The target is a DUF2703 domain-containing protein from a Deltaproteobacteria bacterium: MRKILVEYLRLEKEGNTCSRCASSEDVVKRVVREFSEENPGVEIELKEIPLDEKRIGESNTLRINGKDIKEILKTGEEIKTLCVSGCDMIGGTMYCNSFVYKGKVVDSLPEEMLREALRLVIDKA

The starting binder is a 122-residue nanobody: QVQLQESGGGSVQPGGSLTLSCAASGYDFIILKMGWFRQAPGKENEGVAAINIEDGRTTYADSVKGRFTISRDNAKDTVYLRMNSLKPEDTAIYYCASHAYRPRTGRYPWYWGQGTQVTVSS

This is the structural model for those sequences.
């Protein structure tokens, strides 16, 4: 039995998060459930880690077994973009992580990106 | 925390029928999918039939379509595999399996029954 830990980090204030993080978290929950269903030899644990305002720069981060998804896919780029809904939540300027996938910068985690990373982790084990 | 109890296995002649049952019990889990896998001697474990608990959708291995039917009794957390027109190649240990979610820990485990032998021979 192989165990995989998926960690998703996002800003949380008063029970809410920004729109891109909410979208990413929905993708993470769905893909983790589906991937686990498709791979009975693997048990996936999903940890949704709330961040306070002091850790805003880590918002919208996905790790698999302790490695950032960018490192797993060897994209090598950390890109932060203005998070409008996050700015509204904290009453200030907020930049949080974006993803780079197939040459495009996207704010929310693409489902295909997470599936590819999970497959790579399983295949290299 | 989750126990799957199988019953209904046995020996039959080719063309015969059997019905397997699997009852789920335990706590601190939400069952997402229940089904049956089988393992014949010297072969890999293969999925036979499954039912998605949320929407009732069923799936079957091509080798059993039209002969096997999976069904569910929600009142008893029990699934059944009705096996008709059995062939010698259906001989295997049949395992009940469940894909579940544990909200307190965030885990998506698979639980497995102990297995029940089905033998189809003259």
């Amino acid at each position: 039995m192989r165990k995989i830990l998926v960690e998703y980090l996002r800003l949380e204030k008063e029970g809410n998060t920004c729109s891109r993080c909410a979208s990413s978290e929905d993708v993470v929950k769905r893909v983790v459930r589906e991937f686990s269903e498709e791979n009975p030899g693997v048990e996936i644990e999903l940890k949704e880690i709330p961040l306070d305002e002091k850790r805003i720069g880590e918002s919208n981060t996905l790790r698999i077994n302790g490695k950032d998804i960018k490192e797993i896919l060897k994209t090598g780029e950390e890109i932060k973009t203005l998070c409008v809904s996050g700015c509204d939540m904290i009453g200030g300027t907020m930049y949080c992580n974006s993803f780079v996938y197939k040459g495009k910068v996207v704010d929310s985690l693409p489902e295909e990106m997470l599936r590819e990373a999970l497959r790579l982790v399983i295949d290299k084990a | 925390q989750v126990q799957l109890q199988e019953s209904g296995g046995g020996s039959v002649q080719p063309g015969g029928s059997l019905t397997l049952s699997c009852a789920a019990s335990g706590y601190d889990f939400i069952i997402l999918k229940m089904g049956w896998f089988r393992q014949a001697p010297g072969k890999e474990n293969e999925g036979v039939a499954a039912i998605n608990i949320e929407d009732g959708r069923t799936t079957y291995a091509d080798s059993v379509k039209g002969r096997f039917t999976i069904s569910r009794d929600n009142a008893k957390d029990t699934v059944y595999l009705r096996m008709n027109s059995l062939k010698p190649e259906d001989t295997a240990i049949y395992y009940c399996a469940s894909h579940a979610y544990r909200p307190r820990t965030g885990r998506y485990p698979w639980y497995w029954g102990q297995g029940t032998q089905v033998t189809v021979s003259s």

The site spans a target helix (Val32, Arg33, Ser36, Glu37), a loop containing Pro40, and a strand whose Ile44 and Leu46 lie among the acidic Glu43, Glu45 and Glu48. Numbering is sequential along each chain and follows no antibody scheme. Every structure and outcome here is computed, and none has been confirmed by experiment. Each step alters the working design, meaning the best one so far.

What happens with L32I and E54Q? Both binder residues meet target Arg33: Leu32 in CDR1 rests against it, and Glu54 in CDR2 forms a salt bridge. The modelled interface deteriorates sharply, leaving no reliable pose. Isoleucine branches closer to the backbone and may fit poorly, but this step cannot separate the two substitutions.

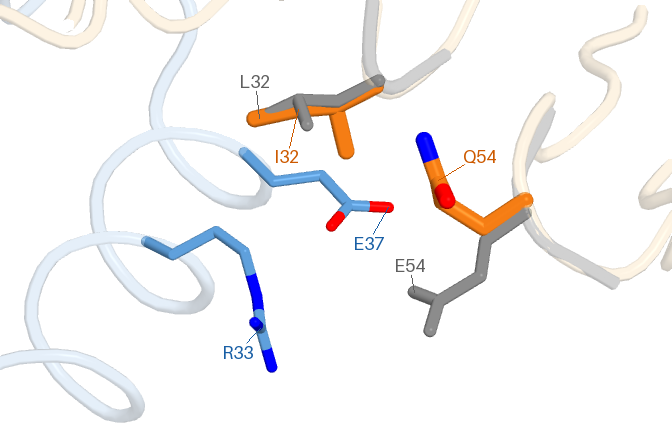
L32I and E54Q near target Arg33 and Glu37, with old side chains gray, new ones orange and target residues blue. Only one of the repeated predictions is pictured each time, with dashes for its possible hydrogen bonds; only those that persist from model to model count as bonds in the text.

How about L32F with W110F? Alongside the Leu32 contact with Arg33, this alters CDR3's Trp110, which lies against target Glu37 and Pro40 and hydrogen-bonds to the Ser36 backbone. The pair ranks far worse, and the nanobody cannot be placed with confidence. Phenylalanine lacks tryptophan's ring NH, so a lost hydrogen bond is one plausible cause.

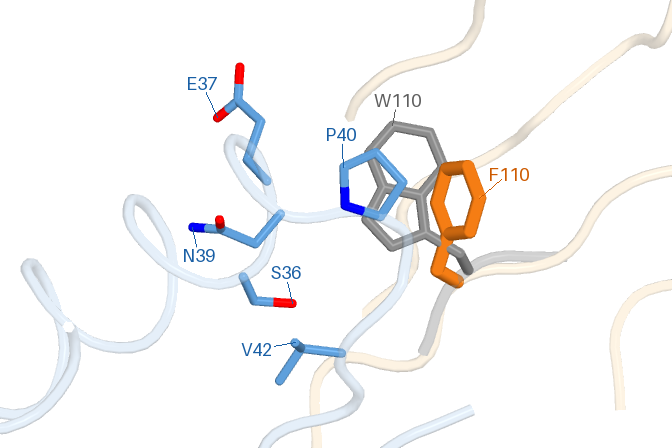
W110F laid onto the earlier pose, beside target Ser36, Glu37 and Pro40.

What do G106T, R107L and Y108W do to CDR3? Binder Gly106 and Tyr108 pair backbone to backbone with target Leu46 and Ile44, while Arg107 forms salt bridges to Glu43 and Glu45. Tyr108 also nestles against the helix at Val32, Arg33 and Ser36. The step is predicted to be strongly deleterious, with no dependable pose. Removing a positive charge beside an acidic strand could hurt, as could wedging a larger ring against the helix.

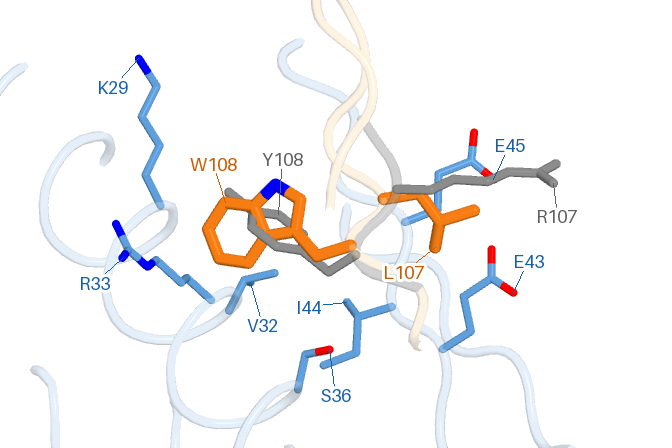
Y108W and R107L on the earlier pose, with target Val32, Arg33, Glu43 and Glu45.

Where do H99F, R107L and Y108R lead? Besides Arg107 on the strand and Tyr108 on the helix, these replace CDR3's His99, which contacts target Arg33 and hydrogen-bonds to Ser36 and the Glu37 backbone. The modelled interaction gets much weaker, and its geometry is uncertain. Phenylalanine cannot make histidine's side-chain hydrogen bonds, and arginine at 108 would bring a like charge toward target Arg33; either may contribute.

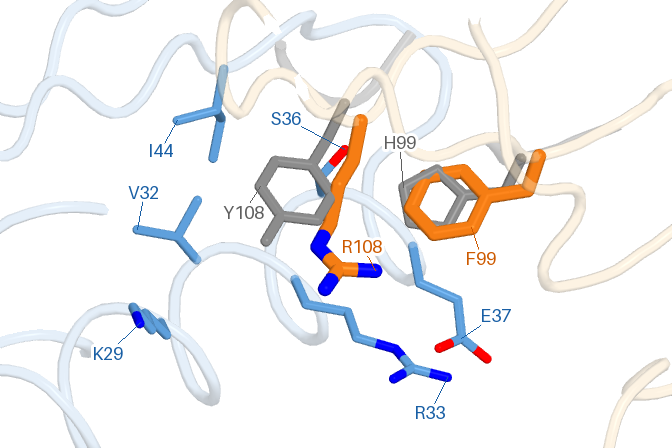
Y108R and H99F overlaid on the earlier pose, near target Arg33, Ser36 and Glu37.

What comes of E54Q with P109N? Binder Glu54 pairs with target Arg33, and Pro109 in CDR3 sits against Glu43. The modelled interface improves, and this becomes the working design. Gln54 has no lasting target contact, while Asn109 stays against Glu43. Binder Arg107 now leans on Glu43 too, and Trp110 gains a hydrogen bond to the Glu37 backbone. Replacing the rigid proline may let the loop settle, and the salt bridge at 54 appears dispensable.

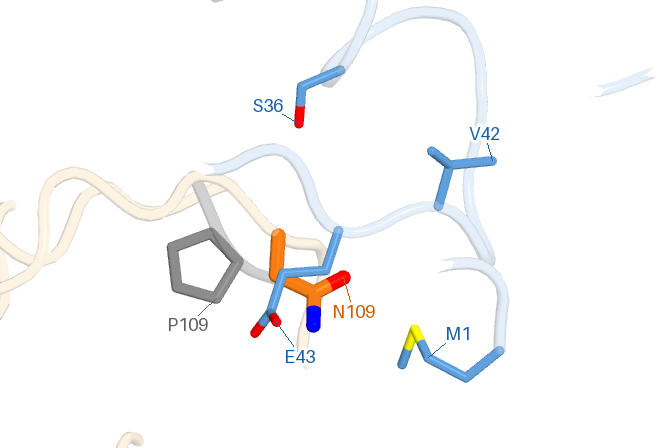
P109N beside target Val42 and Glu43.

How does the new working design respond to L32M, R107Y and Y108A? Its Leu32 touches target Arg33, Arg107 lies along Glu43 and Glu45, and Tyr108 links helix and strand. It ranks far worse, with no trustworthy pose. Shrinking tyrosine to alanine probably leaves a gap against the helix, though the other substitutions may share the blame.

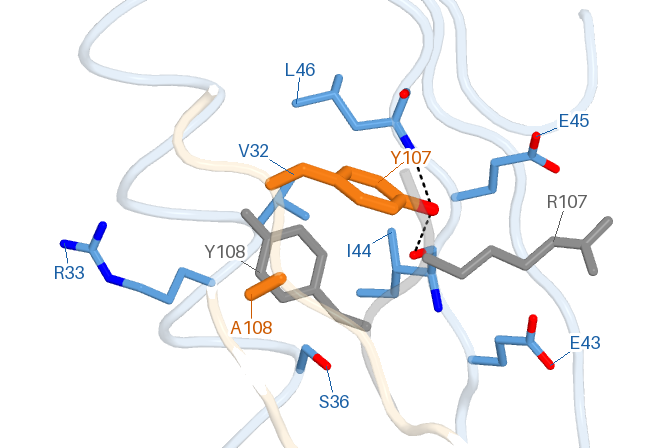
Y108A and R107Y with target Val32, Arg33, Glu43 and Glu45.

What about G106Q, N109P and W110Y? In the binder, Gly106 bonds to the target's Leu46 backbone, Asn109 touches Glu43, and Trp110 covers Glu37 and Pro40. The modelled interface deteriorates greatly, and no clear arrangement emerges. Restoring proline may undo the earlier gain, but there are no reliable contacts to explain so large a drop.

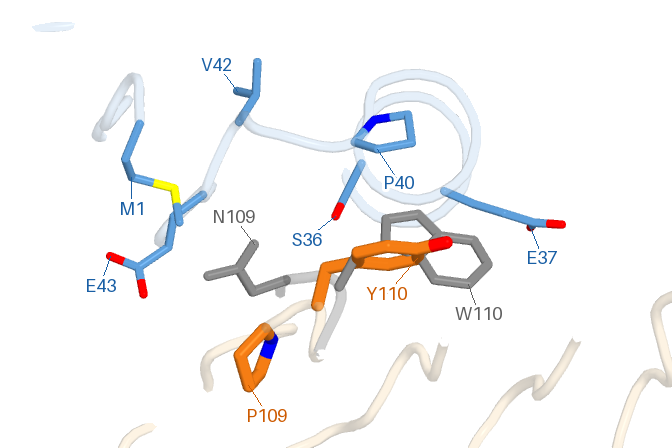
W110Y and N109P placed on the earlier pose, near target Glu37, Pro40 and Glu43.

And R57S, N109P and W110F? Arg57 in CDR2 has no consistent partner on the target, whereas Asn109 meets Glu43 and Trp110 hydrogen-bonds to the backbone of Ser36 and Glu37. The combination is predicted to be highly deleterious and yields no convincing pose. Both variants carrying Phe110 have fared badly, which suggests a need for a hydrogen-bond donor there, although neither isolates it.

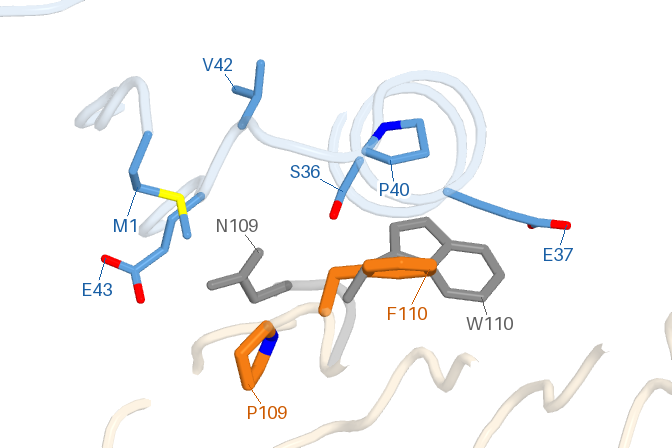
W110F and N109P on the earlier pose, with target Ser36, Glu37, Pro40 and Glu43.

What follows from T105Y, G106M and N109E? CDR3's Thr105 only grazes target Glu45, Gly106 pairs with Leu46, and Asn109 rests on Glu43. The modelled interaction gets weaker. Tyr105 remains peripheral, while Met106 keeps the backbone bond and adds packing against Leu46 and Glu48. Glu109, however, puts a negative charge beside target Glu43, a likely penalty. Elsewhere, framework Phe37 and Trp112 reach target Pro40, but binder Leu32 and His99 lose contact with Arg33.

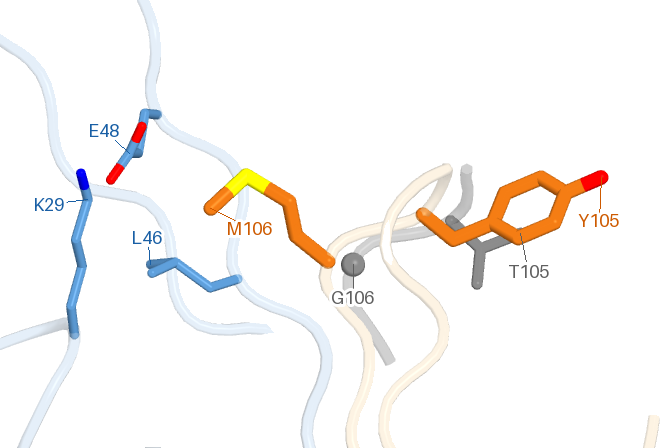
G106M and T105Y near target Leu46 and Glu48.

How do L32F and N109R fare? The outgoing Leu32 and Asn109 lie against target Arg33 and Glu43, respectively. This step ranks better, and both substitutions are carried forward. Phe32 still touches Arg33, while Arg109 adds a salt bridge to Glu43, as does binder Arg107; Tyr108 loses its packing against Ser36. Charge complementarity is the likeliest explanation, since the variant with glutamate at 109 moves the opposite way.

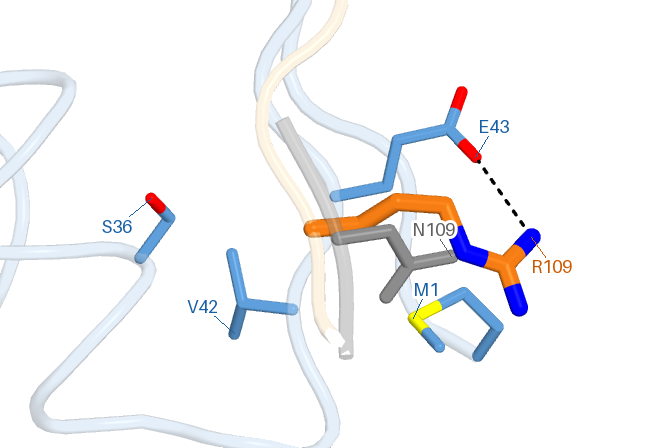
N109R beside target Val42 and Glu43.

What is the effect of T105Y, R107K and Y108F? Binder Thr105 brushes target Glu45, Arg107 contacts Glu43 and Glu45, and Tyr108 sits against Val32, Arg33 and Leu46. The change is predicted to be neutral, so the working design stays. Phe108 keeps that packing and the backbone bond to Ile44, suggesting that the ring matters more than its hydroxyl. Lys107 lies along both glutamates without the salt bridge, and Tyr105 hardly engages.

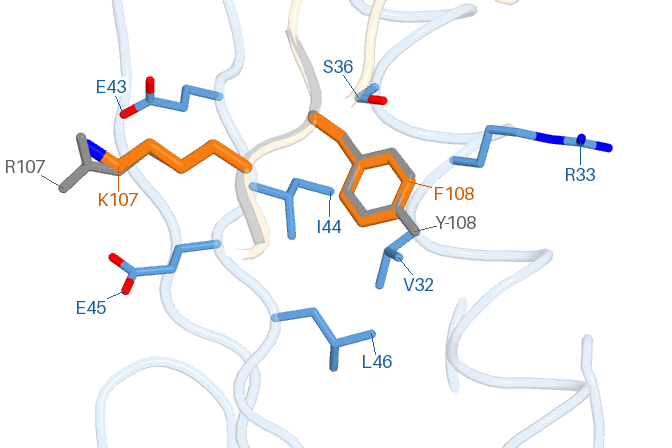
Y108F and R107K with target Val32, Arg33 and the strand from Glu43 to Leu46.

What do F32L and W110Y bring? Binder Phe32 leans on target Arg33, and Trp110 covers Glu37 and Pro40 while bonding to the backbone of Ser36 and Glu37. The variant ranks about the same and is not kept. Leu32 and Tyr110 preserve the packing, and Tyr110 retains the bond to Glu37. An aromatic ring with a donor seems sufficient at 110 in this background, so tyrosine alone is unlikely to explain the drop with G106Q and N109P.

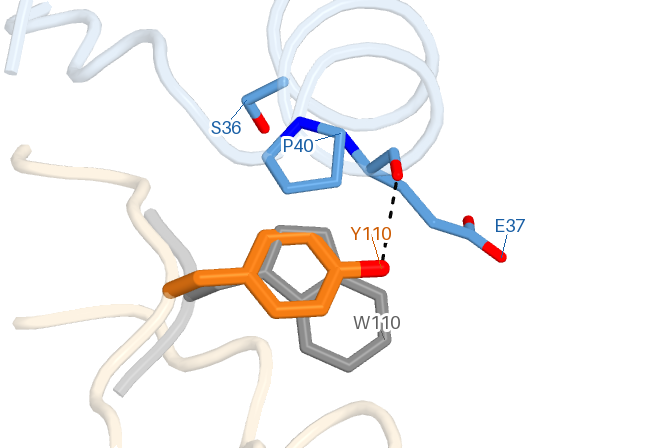
W110Y against target Ser36, Glu37 and Pro40.

Where do F29D, F32L and G106N take the design? Phe29 in CDR1 makes no regular target contact, Phe32 touches Arg33, and Gly106 offers only its backbone bond to Leu46. The modelled interaction gets stronger, and all three enter the working design. Asn106 keeps that bond, packs against Leu46, and adds hydrogen bonds to the Leu46 backbone and to Glu48. Asp29 stays unengaged, Leu32 just skims Arg33, and binder Arg107 loses its salt bridge to Glu43. The new bonds plausibly drive the gain, though Asn106 is not tested alone.

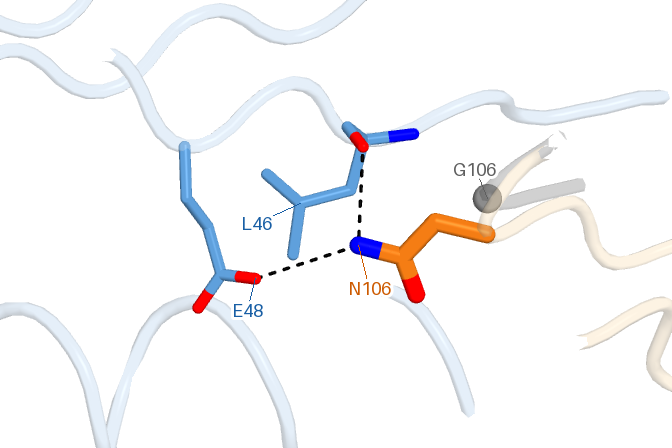
G106N with target Leu46 and Glu48.

How about K33L with Y108R? CDR1's Lys33 forms a salt bridge with target Glu37, and Tyr108 presses against Val32, Arg33 and Ser36. The modelled interface deteriorates severely, with no credible pose. Losing a charge pair and placing arginine against a partly nonpolar, partly positive patch are both reasonable suspects.

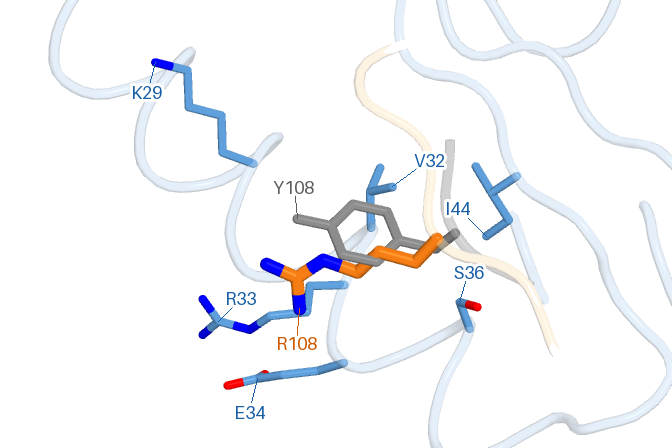
Y108R laid onto the earlier pose, near target Val32, Arg33 and Ser36.

What happens with L32G, N106Y and Y108S? Binder Leu32 lightly touches target Arg33, Asn106 bonds to Leu46 and Glu48, and Tyr108 lies on the helix. The result ranks far worse. Gly32 makes no stable contact, and Tyr106 reaches target Lys29, Leu46 and Glu48 but loses the bonds to the Leu46 backbone. Ser108 holds on to Arg33 and Ile44 while giving up Val32 and Ser36. Poorer strand pairing and the missing ring at 108 probably both count.

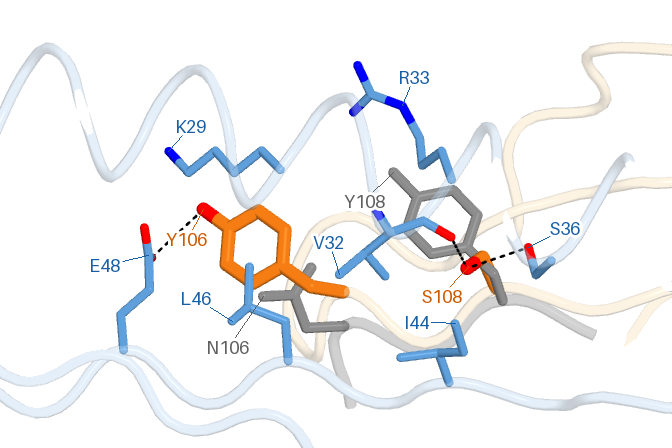
Y108S and N106Y with target Lys29, Val32, Arg33, Leu46 and Glu48.

The best design overall carries F29D, E54Q, G106N and P109R, with position 32 back to leucine. It ranks far better than the start, and its interface is predicted with confidence.

Its sequence is: QVQLQESGGGSVQPGGSLTLSCAASGYDDIILKMGWFRQAPGKENEGVAAINIQDGRTTYADSVKGRFTISRDNAKDTVYLRMNSLKPEDTAIYYCASHAYRPRTNRYRWYWGQGTQVTVSS

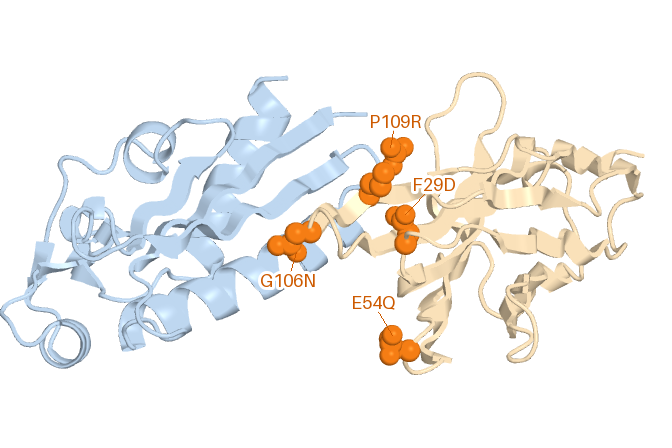
The final complex, with the target pale blue, the binder pale orange and side chains that differ from the start as orange spheres.

The predictions favor a CDR3 that pairs with the target strand through the backbones of positions 106 and 108 while covering the neighboring helix. At binder position 108 they favor tyrosine or phenylalanine, and at 110 an aromatic hydrogen-bond donor, either tryptophan or, in one background, tyrosine. Along the acidic strand they prefer asparagine at 106, a long basic side chain at 107 and arginine at 109. Binder Lys33 and His99 supply polar contacts to the helix, and framework Phe37 and Trp112 rest on target Pro40. Position 32 accepts leucine or phenylalanine, and 54 needs no charge.

The choices to avoid appear to be a small, charged or oversized residue at 108, an acid at 109, phenylalanine at 110, and nonpolar replacements at 33 or 99. Because every step combines substitutions, each of these preferences remains an inference.